# Side-chain replacements in an antibody Fv against a Hexamita inflata profilin-superfamily protein

Target, the profilin-superfamily protein (its residues carry no prefix): MISTGYAIMTIEEQKCNILTQNNIKFDEQNLLKLLVTREQAITIGMKINDQRYEVYQYEKKDGELQIQGRTQSMESGFAVVVIDKHLAITYYDYPLLAPSCIKWVKEQLIQVMKK

Starting Fv (heavy chain H: and light chain L:, each numbered sequentially): VH: EVQLVESGGGLIQPGGSLRLSCVVSGFTVSKYAMSWIRQAPGKGLEWVSVIDKNGDTYYADSVKGRFTISRDSSQNTLYLQMNSLRAEDTAVYYCARESFSIDAWGQGTLVTVSS VL: DIQMTQSPSPLSASVGDRVTITCQASQDIQMYLNWYQQKPGKAPKLLIHDASNLAAGVPSRFSGSGSGTDFTFTISSLQPEDIATYYCQQIYDMPTTFGGGTKVEIK

In silico complex, binder last:
Amino acid sequence: MISTGYAIMTIEEQKCNILTQNNIKFDEQNLLKLLVTREQAITIGMKINDQRYEVYQYEKKDGELQIQGRTQSMESGFAVVVIDKHLAITYYDYPLLAPSCIKWVKEQLIQVMKK
Amino acid sequence: EVQLVESGGGLIQPGGSLRLSCVVSGFTVSKYAMSWIRQAPGKGLEWVSVIDKNGDTYYADSVKGRFTISRDSSQNTLYLQMNSLRAEDTAVYYCARESFSIDAWGQGTLVTVSS
Amino acid sequence: DIQMTQSPSPLSASVGDRVTITCQASQDIQMYLNWYQQKPGKAPKLLIHDASNLAAGVPSRFSGSGSGTDFTFTISSLQPEDIATYYCQQIYDMPTTFGGGTKVEIK
């Protein structure tokens, strides 16, 4: 596992269906609102383990949505990856870096999707 | 007020050992990733080592096996034990509170390795 | 390790000029690149994170762009207080690495 914590779920119209959850605590309604628009994601941010993360990237490409953010002091980062109805959320404390953590959690997400 | 104060630098011969200290105030040393970053005279910045919140340690290849980062939470102090010193280790060594960006630095301590 | 190459170095410009500094990575680092300002005798200060995001309290004349291997840092109108050495840093993979620096001087 190459992250501080993560969860994998399916998303069906306003509902999260948690499949795996490891060392992460978040508000499902906060997460669902994050997915609506770039402007809303930047405005509301994400709370994970009682820490607020500001969103600085919201990118849709090739059927994948990726959202990234960091705490204001930049000691922790988070990412959300959505492919079709499947979502992974992860956070990572420095020196765990975003590229390796995102790659790892996306691999886990893709494995779940292949079942 | 966040302060990081390095000490222990000096002139040493190649092959020698030196221990740097960084006394921290304004935050708890064990609550953040802490790092050593060095800058050779007239040159750029080089990351040397980090100790994360969990106490796991990471090193640049150029110092791995020779340098040891550690901390003492009761003294709120970060350390760098430097063994088998080489001329290329000559630099100002900065203690830093590390994150995805470096937001708090000491003023540095000079280590000169010369015969 | 990922090598970061900055240019130009040094750079001379007049107050009011548009200043452009480039940073090139030895491999694709996506947008995981920071820019720092370092004045003589001082520790570096973060200006831009993740290629284009202005850090809190940093004047809007500073900007960054790029992705992949080629990155650009711009000062839209050089001020006397902007005289410093500027460093890029990749945060794509450990160890994180810095460029060699670009010293900006007044003509």

All structures here are models, and every effect on binding is predicted from them rather than measured.

Design 1. H:V50A + H:Y58M + H:S99Y. In CDR-H2, H:Val50 and H:Tyr58 rest against the target's Pro95. In CDR-H3, H:Ser99 touches Met74 and Glu75 and hydrogen-bonds to the Met74 backbone. Predicted binding goes down relative to the start. H:Tyr99 reaches Tyr94 and trades the backbone bond for one to Glu75, while H:Ala50 and H:Met58 make no lasting contact. Uncovering the nonpolar proline ring may contribute to the loss.

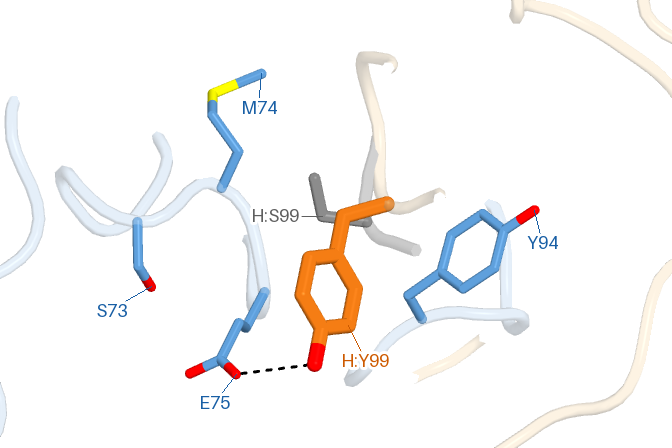
H:S99Y near Met74, Glu75 and Tyr94, with the old side chain gray, the new one orange and target residues blue. These views use one predicted model apiece and draw its polar contacts as dashes; the text counts only contacts that most of the models share.

Design 2. H:F100Q + L:N53I + L:I91E. H:Phe100 sits among Arg70, Ser76, Tyr92, Tyr94 and Leu97, with a backbone-to-backbone hydrogen bond to Met74. L:Asn53 grazes Tyr56, and L:Ile91 grazes Arg70, Leu97 and Pro99. The binder is predicted to fall far short of the start. The model cannot place it reliably, so new contacts are unknown. Removing a ring from this partly aromatic pocket while adding a charge nearby is a plausible cause.

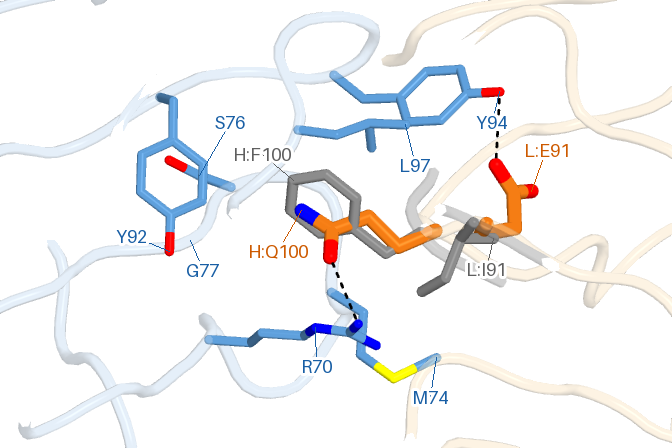
H:F100Q and L:I91E with Arg70, Met74, Tyr92, Tyr94 and Leu97.

Design 3. H:S99P + L:Y92N. H:Ser99 bonds to the Met74 backbone, and L:Tyr92 in CDR-L3 lies against Pro99, in a target helix. Predicted binding deteriorates. H:Pro99 still touches Met74 and Glu75 but cannot donate a hydrogen bond, and L:Asn92 only brushes Leu97 and Pro99. Either loss could matter, as could proline's constraint on the loop.

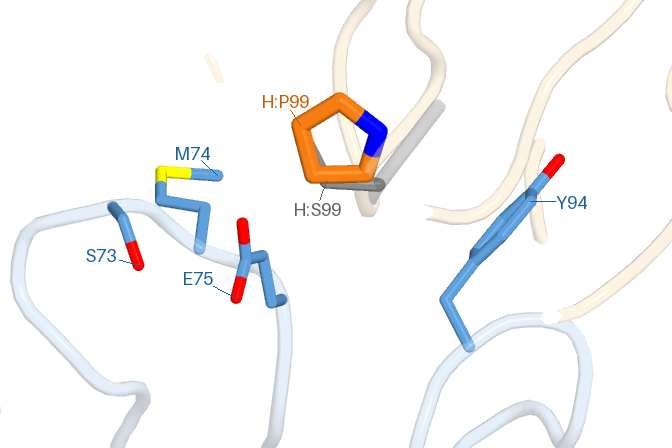
H:S99P beside Ser73, Met74, Glu75 and Tyr94.

Design 4. H:D52Y + H:S99Y. H:Asp52 contacts Pro95, and H:Ser99 contacts Met74 and Glu75. The change is computed to destabilize binding. H:Tyr52 stays on Pro95 and H:Tyr99 again bonds to Glu75, but H:Lys53 loses its salt bridge with Asp93 and H:Tyr58 leaves Pro95. The added bulk may push CDR-H2 out of position.

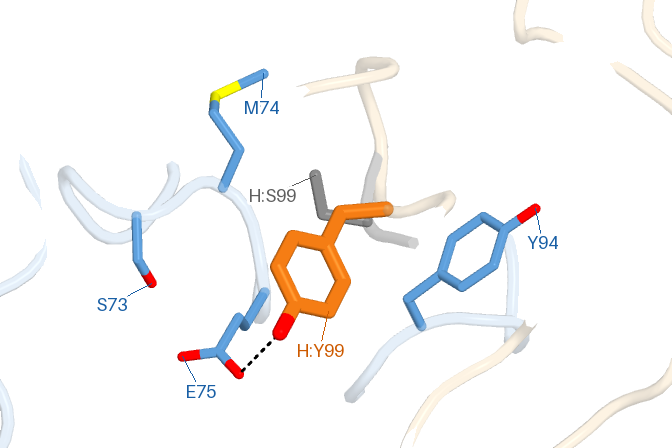
H:S99Y with the target's Ser73, Met74, Glu75 and Tyr94.

Design 5. L:I91R + L:Y92G. L:Ile91 lightly touches Arg70, Leu97 and Pro99, and L:Tyr92 covers Pro99. Predicted binding stays put, so the start remains the best design so far. L:Arg91 meets Tyr94 and hydrogen-bonds to it, while L:Gly92 gives up most of the Pro99 contact. The gain may offset the loss, or the ring at L:92 may be dispensable.

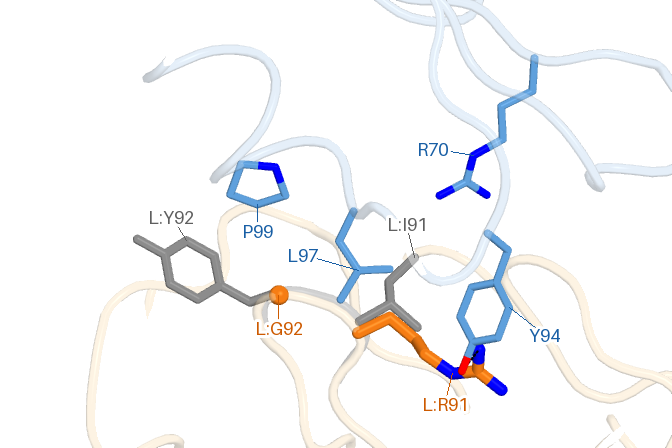
L:I91R and L:Y92G near Arg70, Tyr94, Leu97 and Pro99.

Design 6. H:F100S + L:Y32W. H:Phe100 fills the pocket between Arg70 and Tyr94. L:Tyr32 in CDR-L1 bonds to Gln68 and touches Ala98 and Pro99. In the model, this binder underperforms the best design so far. H:Ser100 bonds to Arg70 but otherwise touches only Tyr94. L:Trp32 gains Arg70, losing Pro99 and the Gln68 bond. A small polar residue probably leaves the pocket underfilled, though both replacements could be responsible.

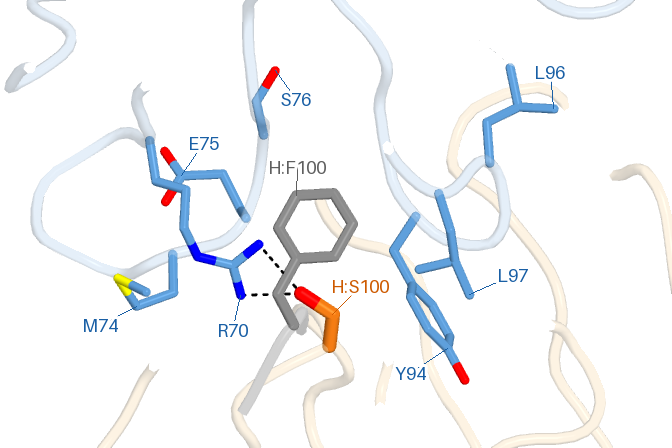
H:F100S among Arg70, Met74, Ser76, Tyr94 and Leu97.

Design 7. H:F100H + L:N53Y. H:Phe100 occupies the pocket with a side chain that forms no hydrogen bonds, and L:Asn53 in CDR-L2 just reaches Tyr56 on a target strand. Predicted binding improves, and both replacements carry forward. H:His100 keeps most of the pocket contacts and adds bonds to Arg70 and the backbones of Met74 and Leu96. L:Tyr53 rests on Tyr56 and bonds to its backbone. Histidine's polar ring likely suits a pocket that mixes aromatic walls with polar groups, although its share is not isolated.

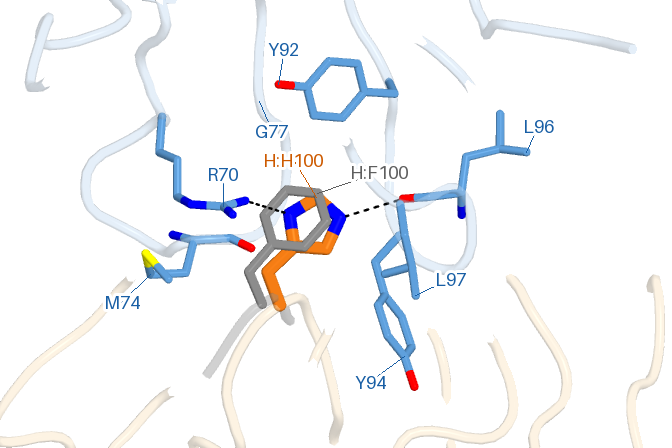
H:F100H among Arg70, Met74, Tyr92, Tyr94 and Leu96.

Design 8. H:H100D + H:S101E + L:Y53F. H:His100 holds the pocket, H:Ser101 touches Met74, and L:Tyr53 bonds to the Tyr56 backbone. The computed verdict is destabilizing relative to design 7. Neither H:Asp100 nor H:Glu101 keeps a stable contact, and L:Phe53 touches Tyr56 without the bond. Despite the positive charge of Arg70, adjacent carboxylates may be too costly to strip of water here.

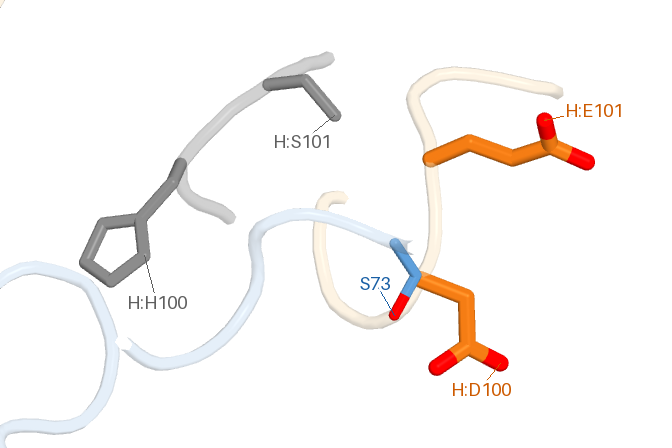
H:H100D and H:S101E near Ser73, with the old binder superimposed on the new pose.

Design 9. H:S99G + L:T96V. H:Ser99 now bonds to the Ser73 backbone and touches Glu75, while L:Thr96 skims Tyr94 and Leu97. Predicted binding goes up, making this the best design so far. Both new residues touch the target only faintly. However, H:Tyr32 gains Glu75 and H:Val50 gains Tyr94 and Pro95, while H:His100 gives up one bond to Met74. Glycine may let the heavy chain settle closer, or valine may better suit its nonpolar surroundings.

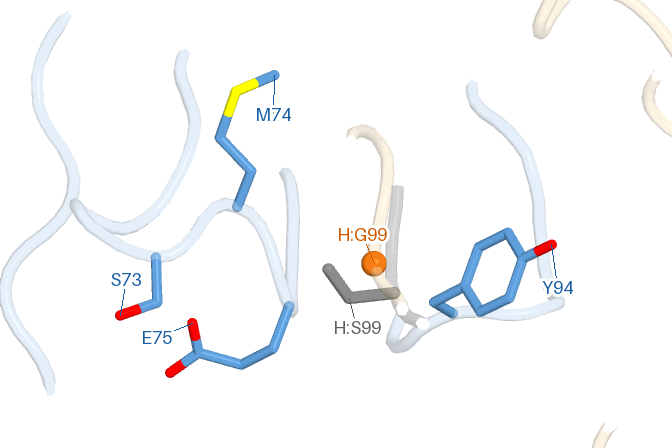
H:S99G beside Ser73, Met74, Glu75 and Tyr94.

Design 10. H:D52W + H:Y58F + H:H100G. H:Asp52 and H:Tyr58 contact Pro95, and H:His100 bonds to Arg70, Met74 and Leu96. The binder is predicted to perform far below design 9. No trustworthy bound arrangement emerges. Glycine would empty the pocket, fitting the earlier setbacks without a ring at H:100, but tryptophan could also crowd Pro95.

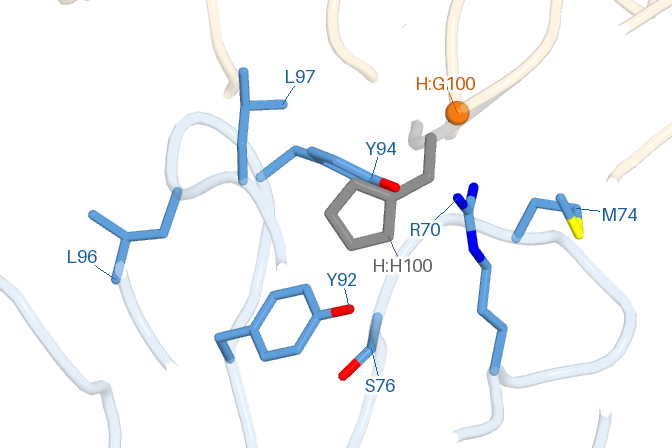
H:H100G with Arg70, Met74, Tyr92, Tyr94 and Leu96.

Design 11. H:S101I + L:Y32V + L:Y92R. H:Ser101 touches Met74, L:Tyr32 bonds to Gln68 and meets Ala98 and Pro99, and L:Tyr92 lies on Pro99. Predicted binding deteriorates sharply. H:Ile101 keeps Met74, and L:Val32 and L:Arg92 keep Pro99. The Gln68 bond and Ala98 contact vanish, and H:Val50 leaves Tyr94 and Pro95. Like tryptophan earlier, valine lacks the hydroxyl that seems to anchor L:32 to Gln68.

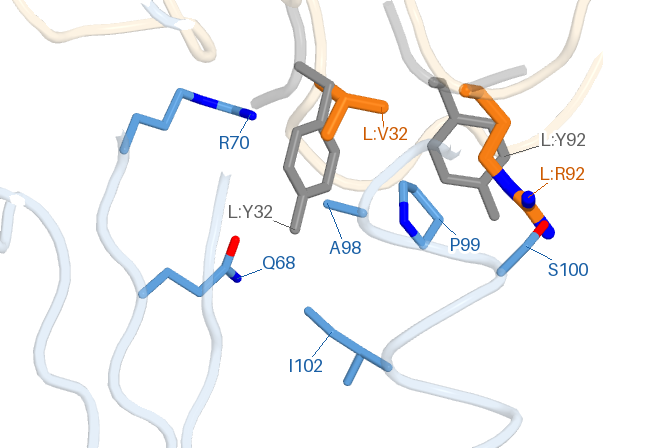
L:Y32V and L:Y92R near Gln68, Arg70, Ala98 and Pro99.

Design 12. L:Y92W + L:M94G. L:Tyr92 contacts Pro99, and L:Met94 spans Tyr94, Pro95 and Leu97. The pair is computed to destabilize binding. L:Trp92 preserves the Pro99 contact, but L:Gly94 merely brushes Leu97, and H:Val50 again loses its partners. Removing methionine's flexible, nonpolar cover from this hydrophobic loop is the likelier cause.

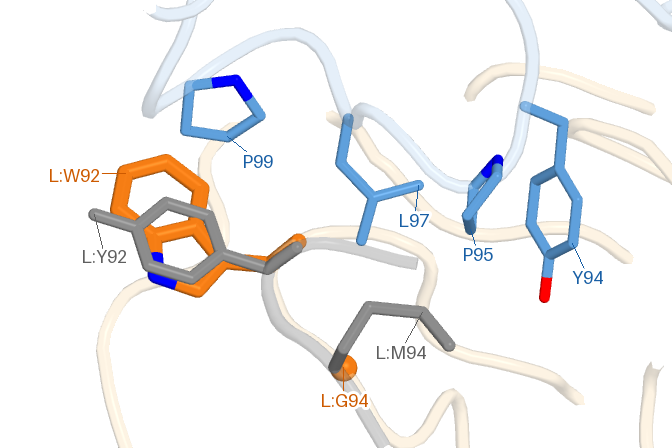
L:Y92W and L:M94G beside Tyr94, Pro95, Leu97 and Pro99.

Design 13. H:E98D + H:D103L + L:M31F. H:Glu98 bonds to Tyr94, H:Asp103 touches Ser73, and L:Met31 touches Gln57. Predicted binding goes up, and all three replacements join the best design so far. H:Asp98 keeps the bond with a shorter side chain, H:Leu103 reaches Met74 as well as Ser73, and L:Phe31 stays on Gln57. L:Asp50 also sits more closely against Arg70. Exchanging a charge for a hydrocarbon beside Met74 plausibly helps, but the effects cannot be separated.

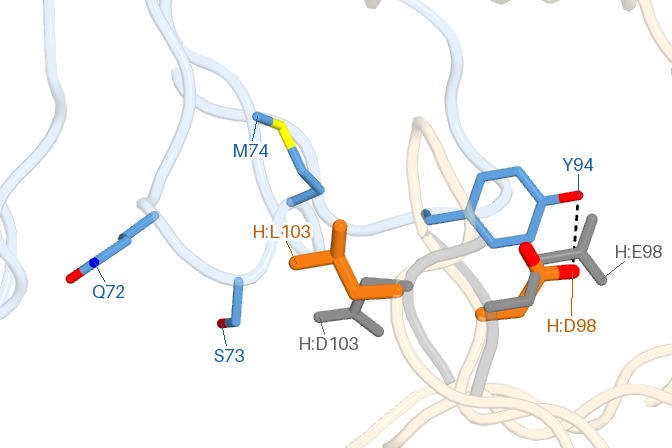
H:E98D and H:D103L with Gln72, Ser73, Met74 and Tyr94.

Design 14. L:F31N + L:D50S + L:Y92P. L:Phe31 rests on Gln57, L:Asp50 forms a salt bridge with Arg70, and L:Tyr92 meets Pro99. The binder is expected to underperform design 13 by a wide margin. L:Asn31 and L:Ser50 hydrogen-bond to Gln57 and Arg70, respectively, and L:Pro92 still touches Pro99. Yet the salt bridge is gone, along with the H:His100 bond to Arg70. A neutral hydroxyl is probably a poor substitute for the arginine's countercharge, and proline may also distort CDR-L3.

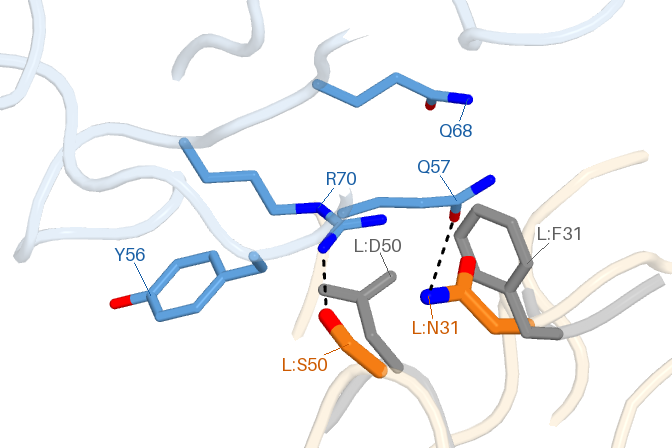
L:D50S and L:F31N near Tyr56, Gln57, Gln68 and Arg70.

Design 15. H:N54R + H:S101A. H:Asn54 has no persistent target contact, and H:Ser101 now only grazes Met74. Predicted binding remains comparable, and neither replacement is kept. H:Arg54 also stays clear of the target, while H:Ala101 sits against Met74. That small nonpolar contact appears to add little.

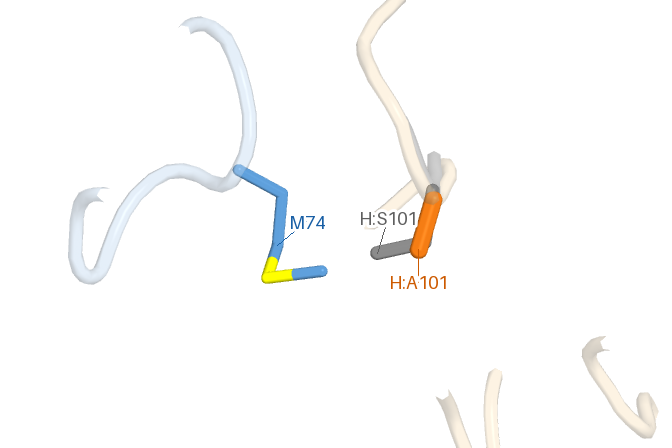
H:S101A beside Met74.

Design 16. H:G99A + L:F31L. H:Gly99 lightly touches Met74, Glu75 and Tyr94, and L:Phe31 contacts Gln57. The prediction is destabilizing for binding. H:Ala99 presses against Met74 and Glu75, H:Val50 loses Tyr94, and L:Leu31 hardly reaches Gln57. Even a methyl at H:99 may hinder close seating, consistent with the tyrosine and proline designs, though losing the L:31 ring could also explain the drop.

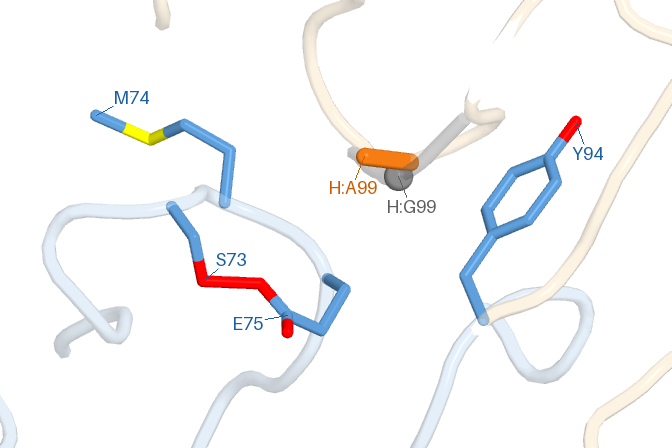
H:G99A with Ser73, Met74, Glu75 and Tyr94.

Design 17. H:S101A + L:Y53N. H:Ser101 grazes Met74, and L:Tyr53 touches Tyr56 and bonds to its backbone. Predicted binding stays put, and the best design so far is unchanged. H:Ala101 again meets Met74, while L:Asn53 keeps the Tyr56 contact without the bond. The tyrosine thus seems dispensable here, which points indirectly to H:His100 as the main gain in design 7.

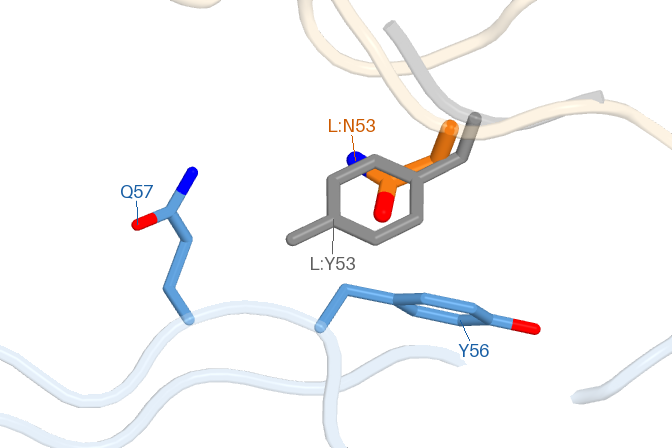
L:Y53N beside Tyr56 and Gln57.

The best overall is design 13, which has a confidently modelled interface and is predicted to bind far better than the start. It carries H:E98D + H:S99G + H:F100H + H:D103L + L:M31F + L:N53Y + L:T96V.

Final sequence: VH: EVQLVESGGGLIQPGGSLRLSCVVSGFTVSKYAMSWIRQAPGKGLEWVSVIDKNGDTYYADSVKGRFTISRDSSQNTLYLQMNSLRAEDTAVYYCARDGHSILAWGQGTLVTVSS VL: DIQMTQSPSPLSASVGDRVTITCQASQDIQFYLNWYQQKPGKAPKLLIHDASYLAAGVPSRFSGSGSGTDFTFTISSLQPEDIATYYCQQIYDMPVTFGGGTKVEIK

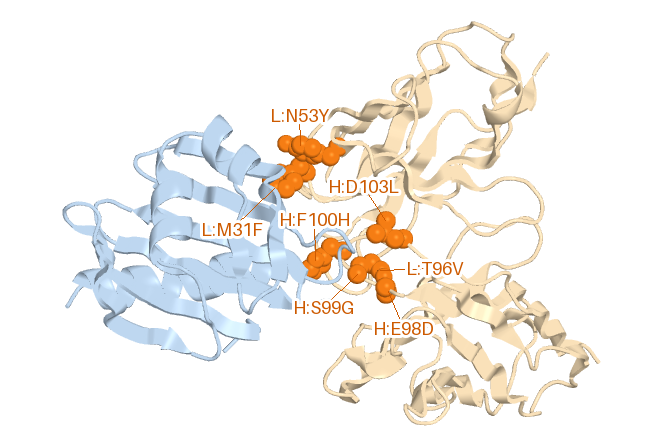
The final complex, with the target pale blue, the binder pale orange and side chains that differ from the start as orange spheres.

Against this target, the predictions favor a ring at H:100 in the pocket formed by Arg70, Ser76, Tyr92 and Tyr94, preferably a histidine that can also hydrogen-bond. They favor glycine beside it at H:99, an acid at L:50 to pair with Arg70, and tyrosine at L:32 to bridge Gln68 and the helix at Ala98 and Pro99.

The loop from Tyr94 to Leu97 appears to want nonpolar cover from H:Val50, H:Tyr58 and L:Met94, with H:Asp98 bonding to Tyr94 and H:Lys53 pairing with nearby Asp93. Leucine at H:103 beside Met74 and phenylalanine at L:31 against Gln57 complete the favored set. H:54 and L:53 look more tolerant, as does H:101 for serine or alanine.

The predictions argue against losing the H:100 ring, placing acids at H:100 and H:101, adding bulk at H:52 or H:99, removing the L:94 side chain, and neutralizing L:50. Because every design combines replacements, these preferences for individual positions remain inferences.